# Antibody variants against a bacterial YchJ family protein

Target, a bacterial YchJ family protein: MTNHCYCGNNGSFAQCCEPLIRTAKKPLTPEQLMRSRYSAYSTGNAQYLLDTLAPEKRQLDEKAKIQQTIDSTKWIGLKIVSTEFDDSKPNQGSVEFVAFYQENGIQQLHECSRFIKQDSHWFYLDGEHLPPIKIGRNDRCFCNSGKKYKKCHGN

Starting antibody Fv: VH: QVQLVQSGAEVKKPGSSVKVSCKASGGTYKHIIDSWVRQAPGQGLEYLGYIFPTRDITRYNQKFKGRVTITADKSTSTAYMELSSLRSEDTAVYYCAREVLESLTQPSRYYWGQGTMVTVSS VL: DVVMTQSPLSLPVTLGQPASISCRSSQSVVTFMLFTYLYWFQQRPGQSPRRLIYKVSNRDSGVPDRFSGSGSGTDFTLKISRVEAEDVGVYYCMQKLHSPYTFGQGTKLEIK

Here is the predicted structure of the unmutated complex.
Amino acid sequence: MTNHCYCGNNGSFAQCCEPLIRTAKKPLTPEQLMRSRYSAYSTGNAQYLLDTLAPEKRQLDEKAKIQQTIDSTKWIGLKIVSTEFDDSKPNQGSVEFVAFYQENGIQQLHECSRFIKQDSHWFYLDGEHLPPIKIGRNDRCFCNSGKKYKKCHGN
Amino acid sequence: QVQLVQSGAEVKKPGSSVKVSCKASGGTYKHIIDSWVRQAPGQGLEYLGYIFPTRDITRYNQKFKGRVTITADKSTSTAYMELSSLRSEDTAVYYCAREVLESLTQPSRYYWGQGTMVTVSS
Amino acid sequence: DVVMTQSPLSLPVTLGQPASISCRSSQSVVTFMLFTYLYWFQQRPGQSPRRLIYKVSNRDSGVPDRFSGSGSGTDFTLKISRVEAEDVGVYYCMQKLHSPYTFGQGTKLEIK
Repeated sequence: MTNHCYCGNNGSFAQCCEPLIRTAKKPLTPEQLMRSRYSAYSTGNAQYLLDTLAPEKRQLDEKAKIQQTIDSTKWIGLKIVSTEFDDSKPNQGSVEFVAFYQENGIQQLHECSRFIKQDSHWFYLDGEHLPPIKIGRNDRCFCNSGKKYKKCHGN
Repeated sequence: QVQLVQSGAEVKKPGSSVKVSCKASGGTYKHIIDSWVRQAPGQGLEYLGYIFPTRDITRYNQKFKGRVTITADKSTSTAYMELSSLRSEDTAVYYCAREVLESLTQPSRYYWGQGTMVTVSS
Repeated sequence: DVVMTQSPLSLPVTLGQPASISCRSSQSVVTFMLFTYLYWFQQRPGQSPRRLIYKVSNRDSGVPDRFSGSGSGTDFTLKISRVEAEDVGVYYCMQKLHSPYTFGQGTKLEIK
């Protein structure tokens, strides 16, 4: 029994990210888009990841590279660190996140990502790679087990 | 516009330490990363490390084996780099550089200090 | 450490002619999110470096459009379509993904 999506939000995958990935429903915010892209990496939907990448960033072999990441990476959690939105620039936003994956131990992809809205659709534009964060021993674990980090992945 | 002003040139003896400051002016930004890079005479650029104060993260080039310490003082908008156990091959110009990660519509902005010459001689 | 290898190391160019600088990384500099953290810096004689190109091909603010970057994977190129006297200096590529961040050896561009 789980009440969390892959992206860590309350509610099941079916209630959170699945409609955004598998139907015509679209993300309303950069954070929703980022969470849905994380869930798409976790569930292996390369087409959604290509379709939500800004068109000017797509290269000829982009889908194949996305698929390689899906095939080679085991995602184990997501933490949204912050979000930024400037009311004077309503078609832009950023999300700082840490995606956790398993590769010879627990690894982090810490990124501040920028998003643009074009024709009523949010797209992932680019990002800046940031250093790994510290996770406090008494913090809630990033995997949404409900356990403290020290009792879960920080053991 | 951010301006980075570094402390002045220093002459040091082998085995001593040097601490170079880098004071930023020209605005307040939510996220910054301050980096340190050196350039020995006639040589290329070599990265020393960085500090990301917002997240209390510091990383160092392991080539220096704990001889480098990078700190920041948020109240004065100043970053510091200290290099200990100085050797003659540490003679170089030391640069600070600031990356500003605040703009939603612009890429990060990248600013350099004027450089600080550190000469290590007996 | 990721080794960044530039070629050539010395580049004498006639004014108005094109110049091309190669940079090769010993490891991929692409994140799992598919951004390439490859940068180009210019250092004019007696000056601090400045960033020219970020993420392979994007010109920084104030950089003339005669500068362009390209490449993918481990192979990258900086081009100057028509060299001007103010372009004299040393050009460095840098990767900003794998710690420690590393620079190429530099390419000294001179007017002959």

The site included a hydrophobic patch around target M34, Y41, W75 and F97, the acidic residues E84, E96 and E111, and a stretch from Y124 to I133 running from strand into loop. Antibody residues carry VH or VL, unprefixed residues belong to the target, and numbering is sequential along each chain. All structures were predictions, and all changes in binding were computed from them, not measured.

## VL K55->R

In the starting design, VL K55 of CDR-L2 formed a salt bridge with D126 and a hydrogen bond to the G127 backbone. The swap was predicted to be harmless but brought no gain, so it was not kept. Arginine retained the backbone bond and paired with E128 instead, apparently an even trade of acidic partners.

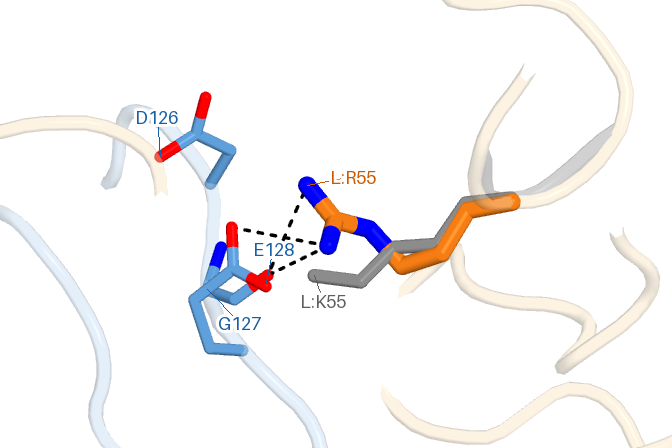
VL K55->R beside D126, G127 and E128, with the old binder overlaid on the new pose (old side chain gray, new orange, target blue). Throughout, dashed lines are the polar contacts of just the one model drawn; the text counts only contacts that most of the models share.

## VH T105->L

VH T105 in CDR-H3 rested against Q92. The variant ranked level with the start, which remained the running best. Leucine also reached I116, and VH L104 gained contacts with Q92 and R114, but the extra contact brought no evident benefit.

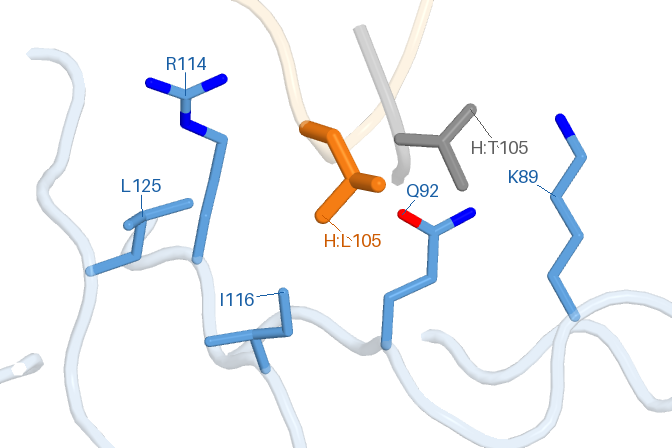
VH T105->L near Q92, R114 and I116.

## VH R55->K

VH R55 in CDR-H2 lay against V81 and formed a salt bridge with E96. Lysine was computed to be unfavorable and was dropped. The complex could not be modelled reliably, so the cause was uncertain, although positive charge alone seemed insufficient here.

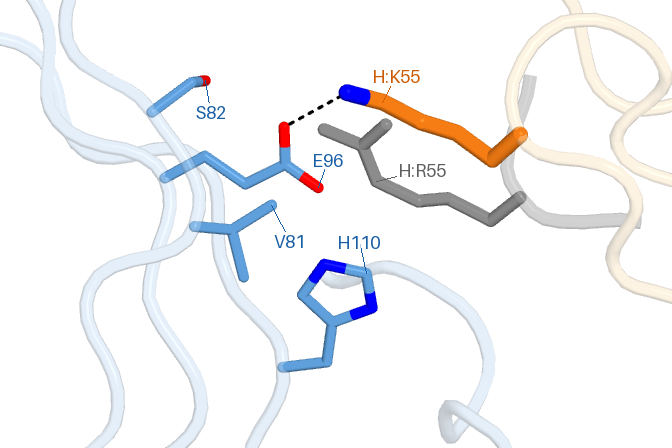
VH R55->K near V81, S82 and E96.

## VH Q106->E

VH Q106 in CDR-H3 made a backbone hydrogen bond to R114. This step was neutral by the score, and the running best stood. Glutamate only grazed R114, forming no salt bridge despite the complementary charge.

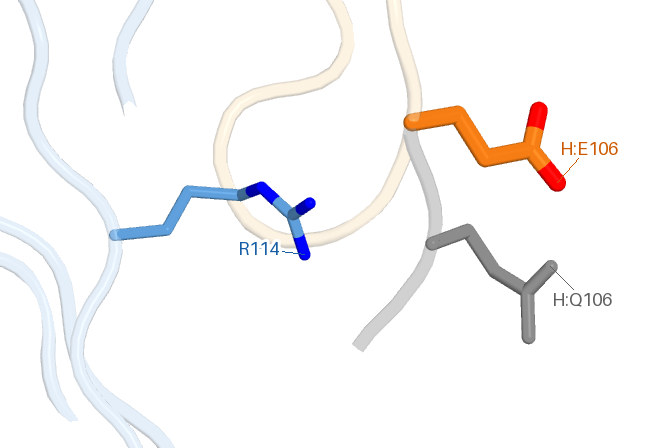
VH Q106->E beside R114.

## VL F35->N

VL F35 in CDR-L1 lay across Y124, D126 and G127. The variant outperformed the start in silico by a wide margin and became the running best. Asparagine hydrogen-bonded to E111 and Y124, while VL M33 gained contact with M34. A small amide probably suited these polar groups better than a phenyl ring, which could cover them without satisfying them.

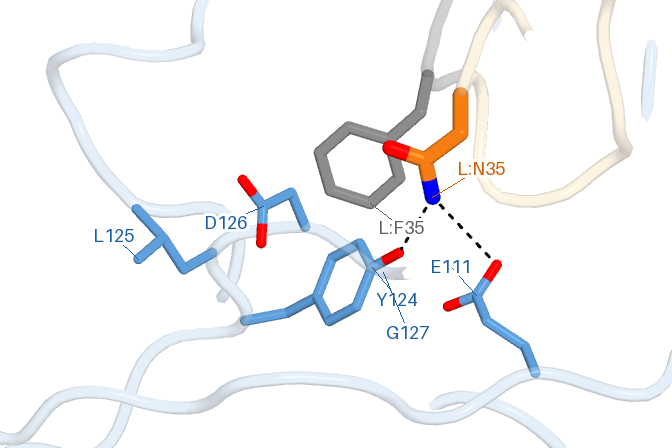
VL F35->N among E111, Y124, D126 and G127.

## VL M33->F

In the new running best, VL M33 of CDR-L1 touched M34, F97 and Y124. Phenylalanine ranked about the same and was not adopted. Its ring left Y124 and met M34, Y41, W75, F97, A99 and L109. The hydrophobic patch seemed to accept a larger side chain without rewarding it.

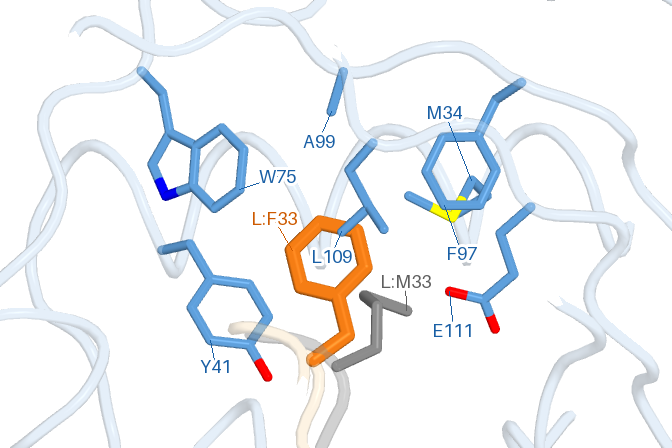
VL M33->F among M34, Y41, W75 and F97.

## VL L34->V

VL L34 in CDR-L1 leaned on the helical residues K65 and I66. The swap was predicted to be harmful, so leucine stayed. Valine reached only I66, and farther away VH I57 lost contact with P131 and VH T105 lost a hydrogen bond to Q92. The shorter side chain may have spanned the gap to the helix less well.

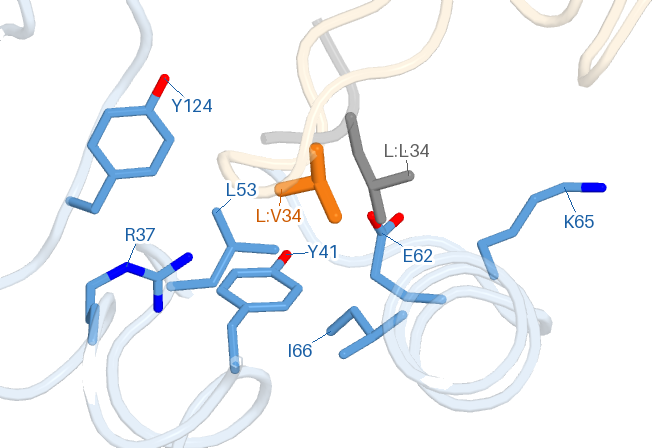
VL L34->V near E62, K65 and I66.

## VL K96->Y

VL K96 in CDR-L3, paired with E128 at the start, made only a backbone hydrogen bond to H129 in the running best. Tyrosine ranked higher and was carried forward alongside VL F35->N. It kept the same bond, while VH K30, VH I57 and VH L101 lost packing against E84, P131 and L130, respectively. These contacts did not explain the gain.

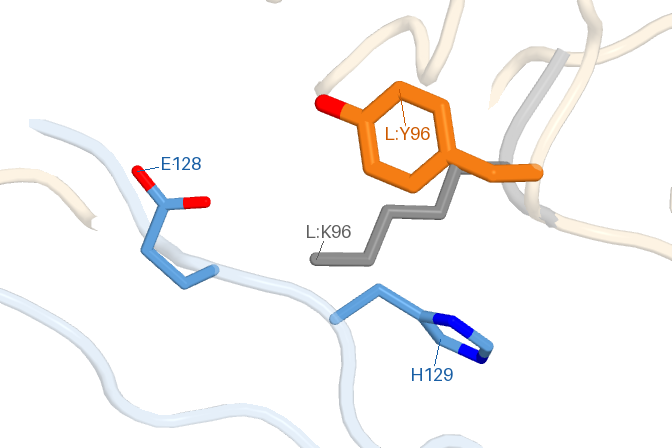
VL K96->Y beside E128 and H129.

## VL M33->I

VL M33 now contacted M34, Y41, F97, E111 and Y124. Isoleucine was inferior by the score and was discarded. It gained L109 but lost M34 and Y124, and VL K55 came close to the similarly charged R114. Since phenylalanine had been tolerated, the difficulty may have been isoleucine's shorter reach and its branching next to the backbone.

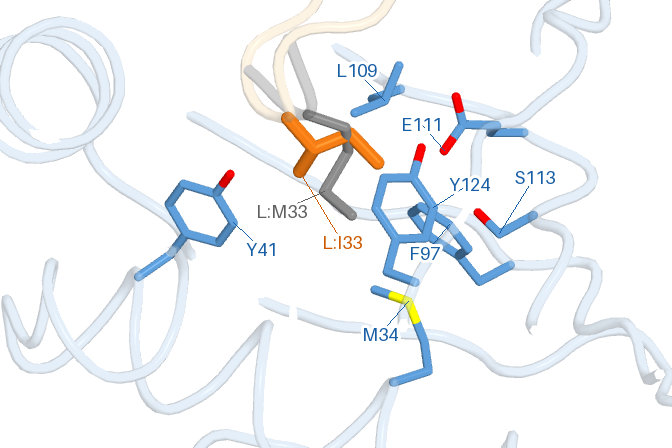
VL M33->I among M34, Y41, F97 and Y124.

## VL L34->W

VL L34 still sat against K65 and I66. Tryptophan was computed to be neutral, leaving the running best unchanged. The indole lay on Y41, W75, F97 and L109 instead, while VL M33 lost M34 and E111, and VL N35 lost its bond to Y124. New hydrophobic contact plausibly offset the disturbance to its neighbors.

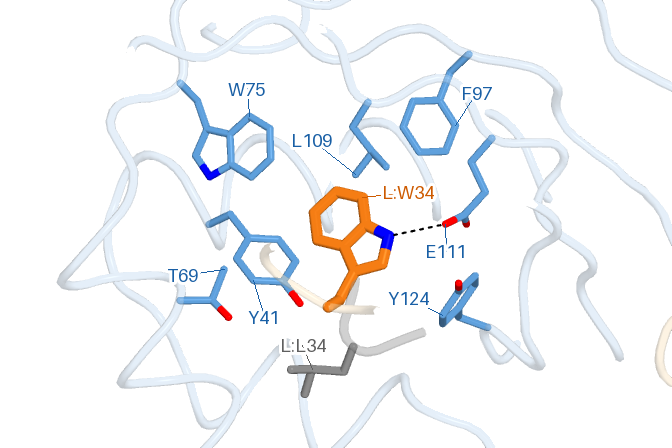
VL L34->W near Y41, W75, F97 and L109.

## VL Y37->D

VL Y37 in CDR-L1 hydrogen-bonded to E111 and the backbones of G127 and H129, and pressed against E128 and H129. The variant ranked far lower and was rejected. Aspartate kept only a marginal contact with H129. Lost packing, a negative charge near E111 and E128, or both could have been responsible.

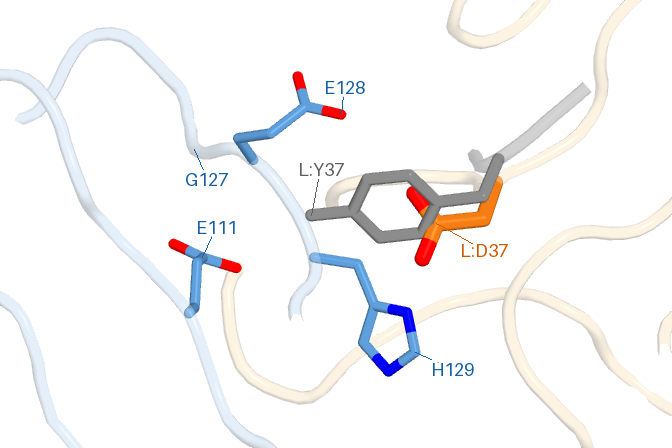
VL Y37->D near E111, G127, E128 and H129.

## VH P107->D

VH P107 in CDR-H3 only brushed R114 and E128. By the score, the swap made little difference, and proline was retained. Aspartate formed a salt bridge with R114 but also approached D126 and E128, so attraction and repulsion probably cancelled.

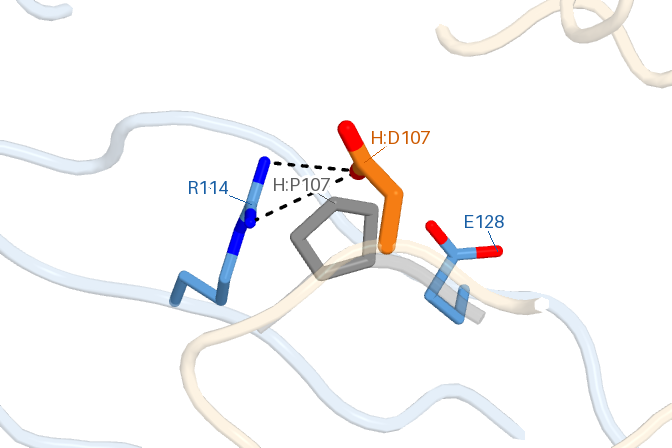
VH P107->D beside R114 and E128.

## VH I33->Q

VH I33 in CDR-H1 rested on P131. Glutamine underperformed in silico and was not kept. It found no consistent partner on the target, and VL L34 lost contact with K65. A flexible polar side chain was probably a poor match for the nonpolar proline ring.

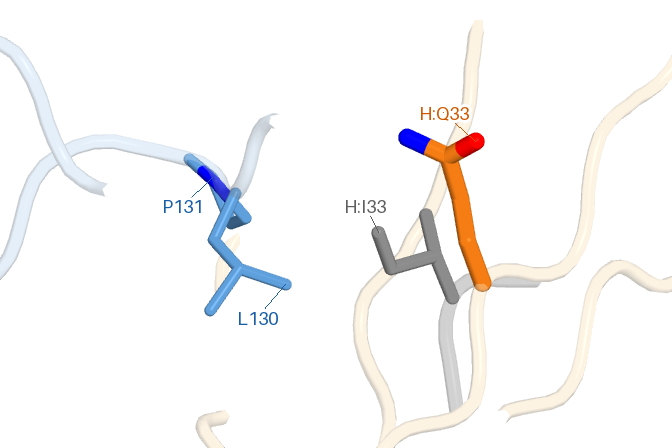
VH I33->Q beside L130 and P131.

## VL Y37->L

This step again replaced VL Y37, with its hydrogen bonds to E111, G127 and H129 and its packing against E128 and H129. Leucine was predicted to be harmless, though it did not displace the running best. It made none of those bonds but still lay against H129, which VL L97 no longer touched. The hydrogen bonds thus appeared dispensable, and aspartate's penalty more likely reflected its charge or poor packing.

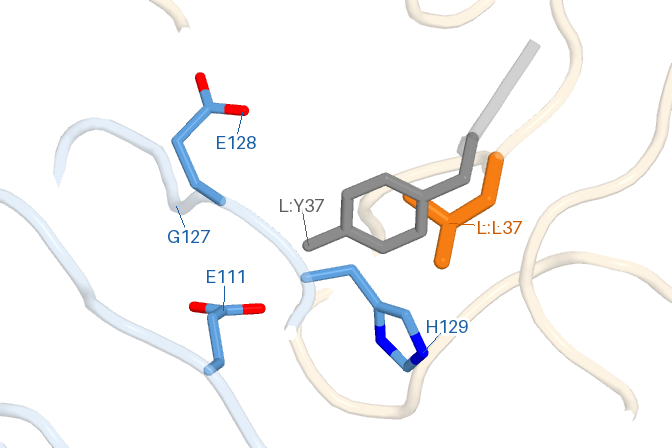
VL Y37->L near E111, G127, E128 and H129.

## VH Q106->D

In the running best, VH Q106 made only glancing contact with R114. Aspartate ranked on a par with it and was set aside. It had no lasting target contact, suggesting, as glutamate had, that this side chain contributed little.

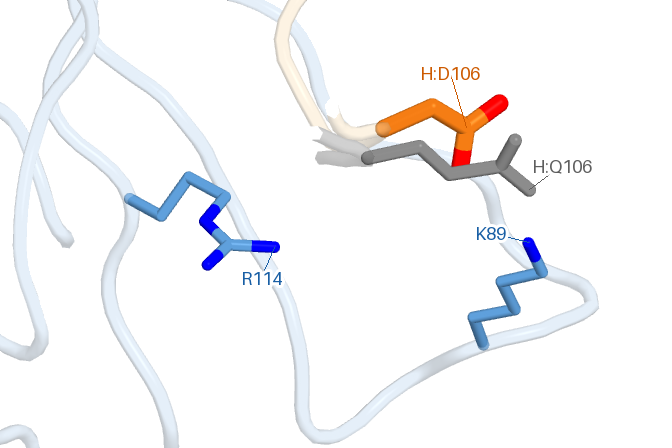
VH Q106->D near K89 and R114.

## VL F32->P

VL F32 in CDR-L1 made a backbone hydrogen bond to Y41 and touched T69, T73, W75 and Y101. Proline was computed to be favorable, and the variant became the running best. The backbone bond moved to T69, and contact with T73, W75 and Y101 persisted. VL M33 exchanged E111 and Y124 for W75 and L109, while VL L34 gained T69. Proline may have stiffened the loop in a shape that fitted the hydrophobic patch.

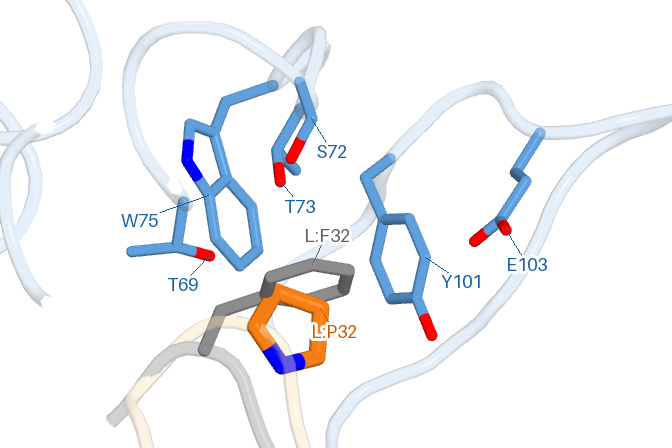
VL F32->P among T69, T73, W75 and Y101.

## VL F32->P + VL F35->N + VL K96->Y

The best design overall: VH: QVQLVQSGAEVKKPGSSVKVSCKASGGTYKHIIDSWVRQAPGQGLEYLGYIFPTRDITRYNQKFKGRVTITADKSTSTAYMELSSLRSEDTAVYYCAREVLESLTQPSRYYWGQGTMVTVSS VL: DVVMTQSPLSLPVTLGQPASISCRSSQSVVTPMLNTYLYWFQQRPGQSPRRLIYKVSNRDSGVPDRFSGSGSGTDFTLKISRVEAEDVGVYYCMQYLHSPYTFGQGTKLEIK

With these three swaps, it ranked far higher than the start, and its interface was predicted with confidence.

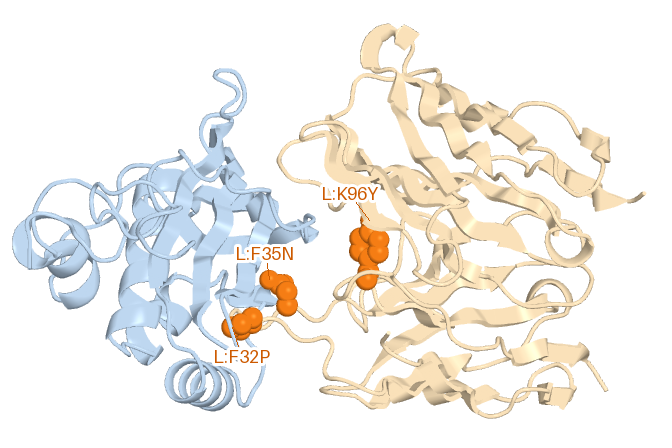
The whole final complex, with the target pale blue, the binder pale orange and the side chains of VL F32->P + VL F35->N + VL K96->Y as orange spheres.

## What the predictions favored

The predictions favored a CDR-L1 that matched the target's chemistry residue by residue. The largest gain came from VL N35, a small amide facing E111 and Y124. Beside it, the hydrophobic patch and helix suited proline at VL 32, methionine or phenylalanine at VL 33, and leucine or tryptophan at VL 34. VL 37 did best with a bulky, uncharged side chain against H129, and tyrosine was preferred to lysine at VL 96 for unclear reasons.

On the heavy chain, the predictions favored keeping nonpolar VH I33 against P131, which VH Y50 and VH F52 also covered, and VH R55 opposite E96. VH 105 to 107 and VL 55 tolerated the swaps tried without benefiting from them.

The swaps to avoid were aspartate at VL 37 above all, then the beta-branched isoleucine at VL 33 and valine at VL 34, glutamine at VH 33, and lysine at VH 55. Added contacts alone did not reliably improve predicted binding.